Shaping a minibinder against a CHRD domain-containing protein

The starting design was a 73-residue minibinder with four helices, set against a CHRD domain-containing protein from an unclassified Halalkaliarchaeum. All structures and binding outcomes here were computed, and none was measured.

Target sequence: MVDRTYTSRRTALKLIGIGGGMLLGSGTATADHGGSHPGPTFFARLSDNPSIPGHDKVRSRGRGRVDLEGDSDGTELHFELHVANLEGGAFAAHIHGEGRADGPIWVTLYEGEPINDEKLTGTIRDDDVDKSVGTVRNLIWNELVEGNGVVNVHTKFESGGEIAGIVRPRPVGGWIAV

Starting design: MSRRDERALYRFARELRRLRRRYFPGDPYDSYDAFEDEYLELLDRVPPRIYRAYSVLYYEGDGEEFERLERAA

Backbone model:
């Protein structure tokens, strides 16, 4: 089960602008784990991008972002999802497989009452991952690092997906290489 | 891995280092969006197996091999 929290519209828009890929705060698995390194991290920038397979007919001013962080043993993925300016409220958001916005659902990030101008967080565990992928470790190392995951946000405006983005690995070792 | 893949791995590591150096003697907050745009362009030029190999070397390797790659690249 994915754990979720909501944040204000202003905070979500600020993080989308500032959050050109940076996870804020020290509470994640990155620097605090002593004798273990943080796990792999990913991001997806969400828009009406026509280059994304399965998403080529949608126009929207909506924007969003997903940031994903693996724990040190690669058994959990923590995520933040930000959506803003959606034409309709988001009733669902998924990571789809096979490099397509209309691909098989690998993970459900959100499903419920429509949201807009919000941030939510959660944790993906093996039971949240489609059986065709099996585990979070398989999701990370066999699929996400290969560019095969696509986040798609479904709204009443576009139930097949209003904004989407390809999941890409963040640079290992953080933004500044020492 | 093949010799061609090894060259691609060194090239990716070198290009990433050059990109970081270009953006991050400055204020990271001011450079972040531009860095991300150029980083994504770099990723688009690299076969997915290469950045997987780079990531595996960092996260699953013994550390010394990753450091040797970074020094040599």
């Amino acid at each position: 089960m994915v754990d979720r929290t909501y944040t204000s519209r202003r905070t979500a828009l600020k993080l989308i602008g500032i959050g050109g890929g940076m996870l804020l705060g020290s509470g994640t698995a990155t620097a605090d784990h002593g004798g273990s390194h943080p796990g792999p991290t990913f991001f997806a920038r969400l828009s009406d991008n026509p280059s994304i397979p399965g998403h080529d007919k949608v126009r929207s001013r909506g924007r969003g972002r997903v940031d994903l962080e693996g724990d040190s043993d690669g058994t959990e993925l923590h995520f933040e999802l930000h959506v803003a300016n959606l034409e309709g409220g988001a009733f669902a958001a998924h990571i789809h497989g096979e490099g397509r916005a209309d691909g098989p659902i690998w993970v459900t990030l959100y499903e419920g009452e429509p949201i807009n101008d919000e941030k939510l967080t959660g944790t993906i565990r093996d039971d949240d991952v489609d059986k065709s992928v099996g585990t979070v470790r398989n999701l990370i190392w066999n699929e996400l690092v290969e560019g095969n995951g696509v986040v798609n946000v479904h709204t009443k405006f576009e139930s097949g997906g209003e904004i989407a983005g390809i999941v890409r690995p963040r640079p290992v070792g953080g933004w500044i290489a020492v | 891995m093949s010799r061609r893949d090894e060259r691609a791995l060194y090239r990716f590591a070198r290009e990433l280092r050059r990109l970081r150096r270009r953006y991050f003697p400055g204020d990271p907050y001011d450079s972040y969006d531009a860095f991300e745009d150029e980083y994504l362009e770099l990723l688009d030029r690299v076969p997915p197996r290469i950045y997987r190999a780079y990531s595996v070397l960092y996260y699953e390797g013994d550390g010394e091999e990753f450091e040797r790659l970074e020094r040599a690249a």

The binder's helix 2 lay across target Phe43 and Pro169 to Pro171, with acidic side chains facing target Arg45, Arg65 and Arg168. Helix 3 covered target Trp141, Val145, Glu146 and Val172, while helix 1 reached the loop around target Trp175. Below, substituted residues are the binder's and their contact partners are the target's. Each variant was compared with the parent sequence, the best design up to that point.

Variant 1. Y29H + R52Y + E60L gave higher predicted affinity and became the parent sequence. On helix 3, Arg52 had formed a salt bridge with Glu146; in the shifted pose, Tyr52 lay against Val145, Gly147, Arg168 and Pro169 and hydrogen-bonded to the Val167 backbone. Leu60 gave up glutamate's salt bridge with Arg137 but stayed on Trp141. Loop position 29 made no lasting contact either way. Greater nonpolar coverage may have helped, though no substitution was isolated.

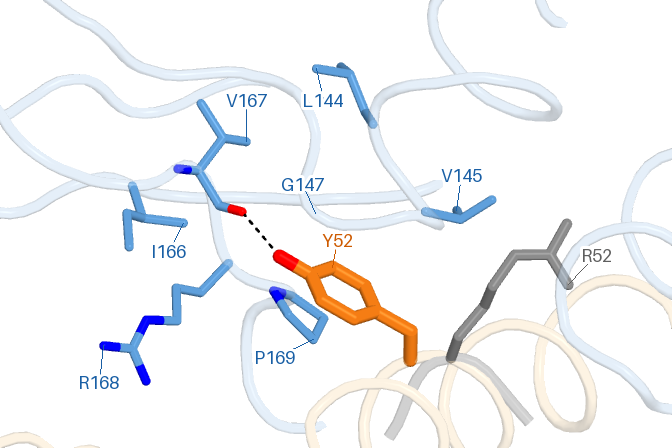
R52Y near target Val145, Val167, Arg168 and Pro169, with the old side chain gray, the new one orange and target residues blue. The close-ups each come from a single predicted structure, whose polar contacts are dashed; a bond that most other predictions lack is treated as absent in the text.

Variant 2. L40F ranked far lower. Leu40, on helix 2, had rested against Phe43 and Arg45, and with phenylalanine the complex could not be modelled reliably. The rigid ring was probably too bulky for that space.

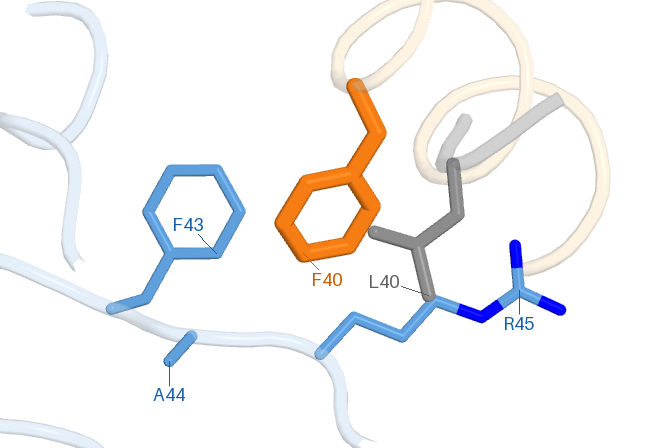
L40F beside target Phe43, Ala44 and Arg45.

Variant 3. Y52M + L57Y + L60M, all on helix 3, had a strongly negative predicted effect. The pose moved, and Met52 touched Trp141 and Val145 but lacked tyrosine's backbone hydrogen bond and its reach to Arg168 and Pro169. Met60 left Trp141, and position 57 stayed out of steady contact. Either loss could have mattered.

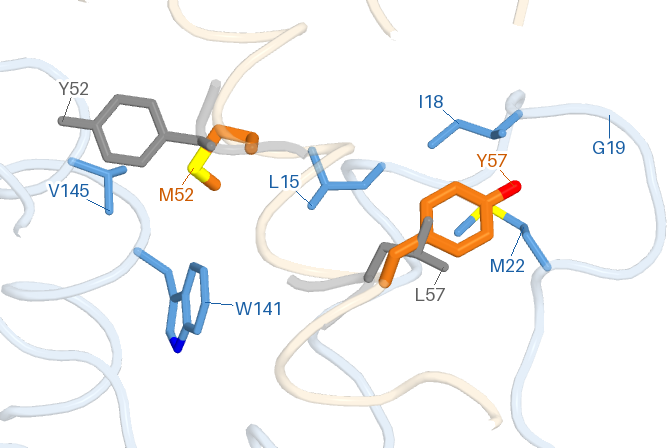
Y52M and L57Y with target Leu15, Ile18, Met22, Trp141 and Val145.

Variant 4. R20L + Y58I was predicted to be very harmful, yielding no trustworthy binding geometry. Arg20, on helix 1, had hydrogen-bonded to the Gly173 backbone and lain along Gly174 and Trp175, while Tyr58, on helix 3, had covered Val172. Leucine cannot make that side-chain bond, and isoleucine is shorter than tyrosine, so both may have loosened the hold on this loop.

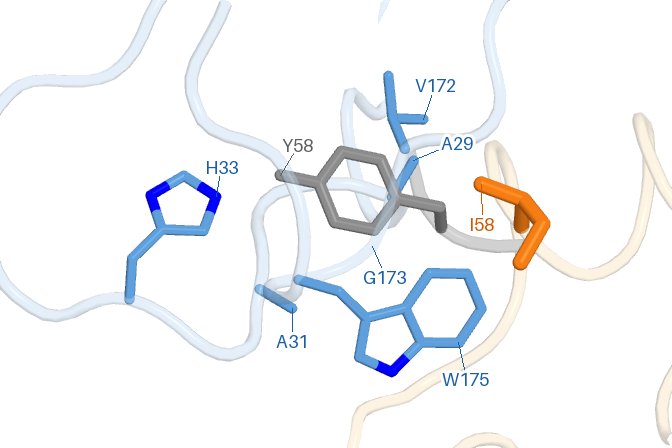
Y58I near target Val172, Gly173 and Trp175.

Variant 5. With D37W, predicted affinity was much lower. Asp37, on helix 2, had formed a salt bridge with Arg45, and the variant could not be placed with confidence. Tryptophan removed the charge and added bulk, either of which might explain the result.

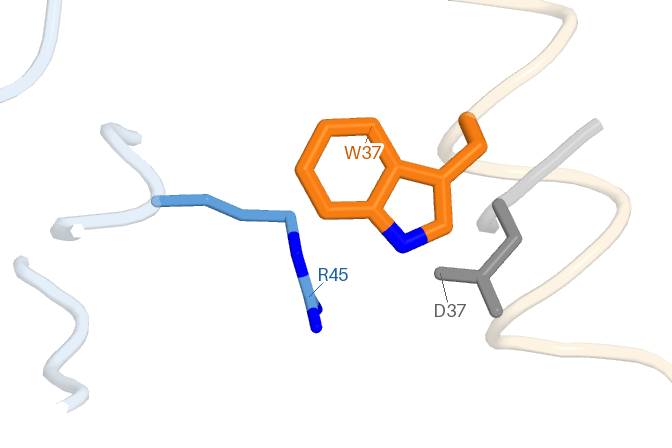
D37W next to target Arg45.

Variant 6. Y39F ranked far below the parent sequence, and its placement was uncertain. Tyr39, on helix 2, had nestled against Phe43, Arg170 and Pro171 and hydrogen-bonded to the Pro169 backbone. Phenylalanine lacks only the hydroxyl, which suggests that this bond anchored the helix.

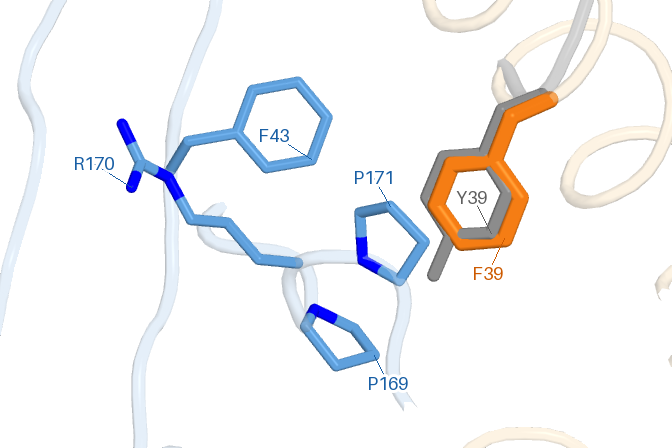
Y39F with target Phe43, Pro169, Arg170 and Pro171.

Variant 7. Y32N + P48L was predicted to be helpful and was carried forward. Loop residue Tyr32 had only grazed Pro171, and Asn32 made no persistent contact. On helix 3, Leu48 reached Glu146, which Pro48 had not steadily touched in the parent sequence. The pose also shifted, bringing binder Leu16 onto Pro171 and binder Arg21 to Ala177. The gain could have come from either substitution.

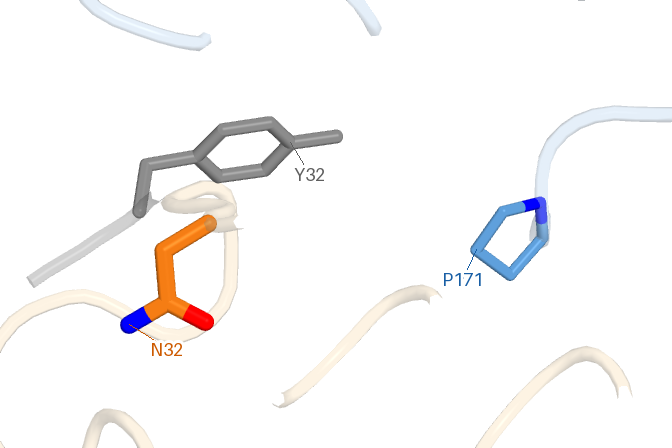
Y32N near target Pro171.

Variant 8. The predicted effect of Y58E was strongly negative. Tyr58 had lain on Val172 and Trp175, with a backbone hydrogen bond to His37. Glu58 still touched Val172 and Trp175, along with Gly173 and Ile176, but the His37 bond disappeared and the binder moved. A carboxylate was probably a poor replacement for a ring on this greasy surface.

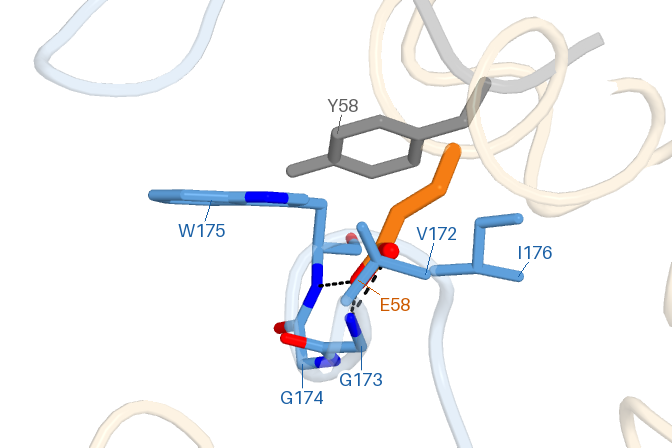
Y58E against the target loop from Val172 to Ile176.

Variant 9. D37E + L40S ranked much lower, with no dependable model of the complex. Glutamate kept the charge that had paired with Arg45 but lengthened its reach, while serine removed most of the side chain that had contacted Phe43 and Arg168. Lost packing was a plausible cause, although the two effects could not be separated.

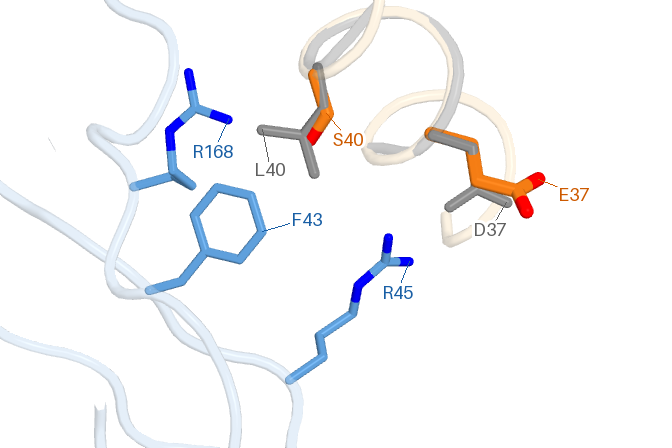
D37E and L40S with target Phe43, Arg45 and Arg168.

Variant 10. For E36I + Y58K + E67P, predicted affinity was far lower. On helix 2, Glu36 had formed salt bridges with Arg45, Arg65 and Arg170; in the altered pose, Ile36 merely leaned on Phe43 and Arg45. Lys58 kept Trp175 but lost Val172. Position 67 had no steady partner before or after, though proline might have disturbed helix 4.

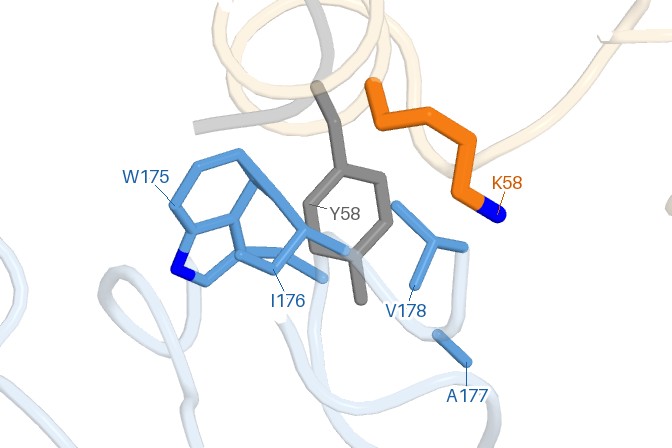
Y58K near target Trp175, Ile176, Ala177 and Val178.

Variant 11. S55F ranked higher and became the parent sequence. Ser55, on helix 3, had touched Trp141, whereas Phe55 lay against Pro169, Arg170 and Val172. Binder Tyr51 traded its Pro169 contact for a hydrogen bond to the Val145 backbone, and binder Ser31 bonded to Arg170. The ring likely filled space that serine had left open.

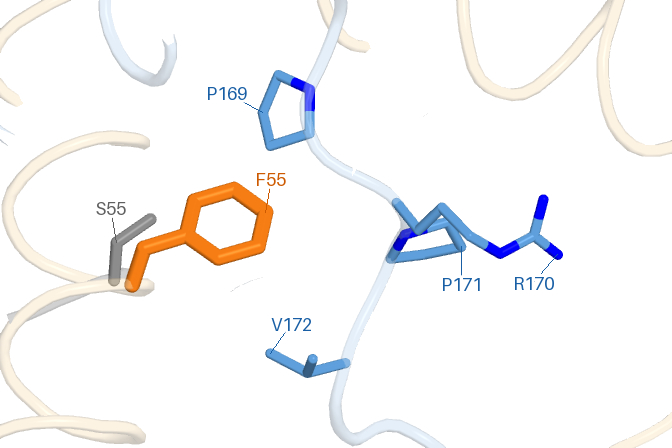
S55F against target Pro169, Arg170, Pro171 and Val172.

Variant 12. L48Y was predicted to be harmless, but offered no clear gain and was not kept. Tyrosine rested on Glu146 as leucine had, suggesting room for either. New contacts from binder Tyr51 to the Glu146 backbone and from binder Tyr59 to His37 made little apparent difference.

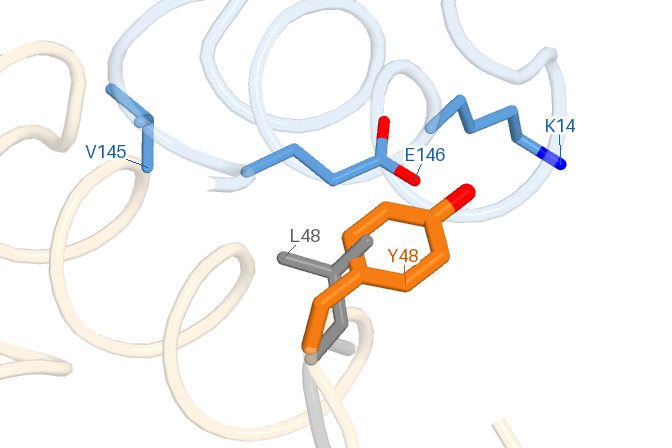
L48Y near target Lys14, Val145 and Glu146.

Variant 13. R20Y + L57F + E70Q gave lower predicted affinity. Arg20 had hydrogen-bonded to the backbones of Pro171 and Gly173, whereas Tyr20 touched only Trp175. On helix 4, Gln70 lost glutamate's contact with Gly173 and its bond to the Gly174 backbone. The pose shifted, and Phe57 found new partners in Ile16, Ile18 and Leu23, apparently too little to offset the losses.

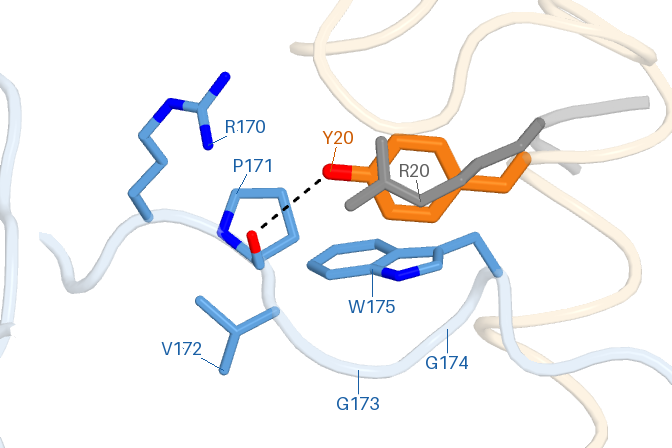
R20Y beside the target loop from Arg170 to Trp175.

Variant 14. E36D + Y39L had a large negative predicted effect and left the binding mode unresolved. The shorter aspartate may have failed to span the arginines that Glu36 had reached. Leucine lacked both the ring and the hydroxyl of Tyr39, and losing the hydroxyl alone had already ranked far lower.

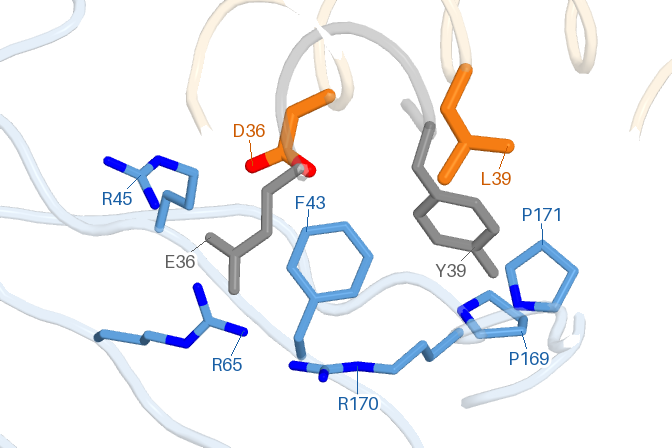
E36D and Y39L with target Phe43, Arg45, Arg65 and Pro169 to Pro171.

Variant 15. L40Q + E65Q + E70S was predicted to be very harmful, and no reliable complex emerged. Glutamine put a polar group where Leu40 had met Phe43 and Arg168. On helix 4, Glu65 had only brushed Gly27, while Glu70 had held Gly173 and Gly174. Position 40 was a likely contributor, since every variant that altered it fared poorly.

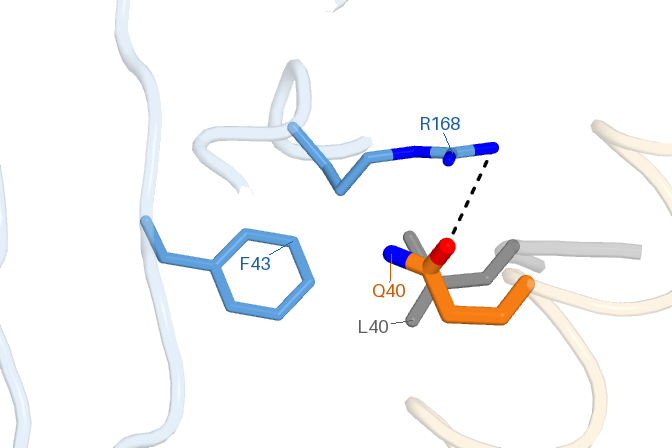
L40Q between target Phe43 and Arg168.

Variant 16. Y10W ranked about level with the parent sequence and was not kept. Neither ring on helix 1 made lasting contact with the target, and the loss of binder Ser31's bond to Arg170 had no evident cost.

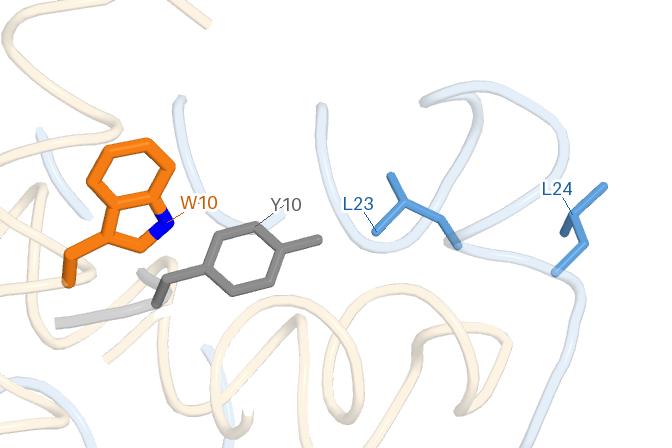
Y10W with target Leu23 and Leu24.

The best design was variant 11, carrying Y29H + Y32N + P48L + R52Y + S55F + E60L. It ranked far above the starting design, with a confidently predicted interface. In this model, binder His29 had come to hydrogen-bond with Trp175, and binder Tyr52 lay against Leu15, Trp141, Val145 and Glu146.

Final design: MSRRDERALYRFARELRRLRRRYFPGDPHDSNDAFEDEYLELLDRVPLRIYYAYFVLYYLGDGEEFERLERAA

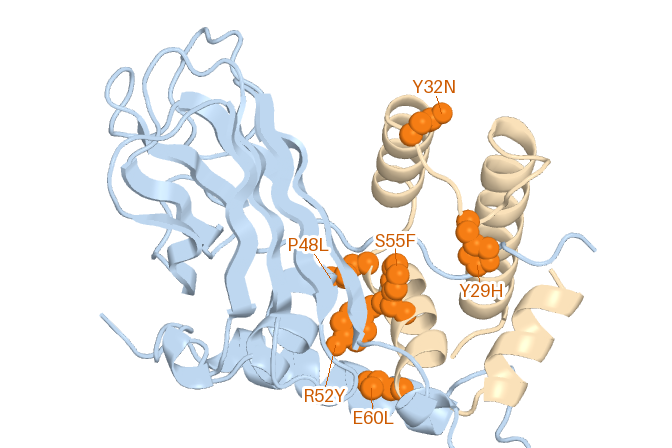
The whole final complex, with the target pale blue, the binder pale orange and side chains that differ from the start as orange spheres.

The predictions favored a binder whose helix 2 matched the target closely: Tyr39 with its hydroxyl for the Pro169 backbone, a medium-sized nonpolar Leu40 on Phe43, and acidic Glu36 and Asp37 facing the arginines around Arg45. On helix 3 they favored aromatic rings, with Phe55 and Tyr58 over the target's Pro169 to Trp175 loop. Binder Tyr52 and Leu60 near target Trp141, and binder Arg20 bonding to the loop backbone, also appeared preferable, though these were only tested in combinations. Binder positions 10 and 48 tolerated the larger rings tried. The changes to avoid, by these predictions, were removing the hydroxyl at 39, placing a bulky ring at 37 or 40, introducing charge at 58, and probably making 40 polar or shortening or neutralizing 36.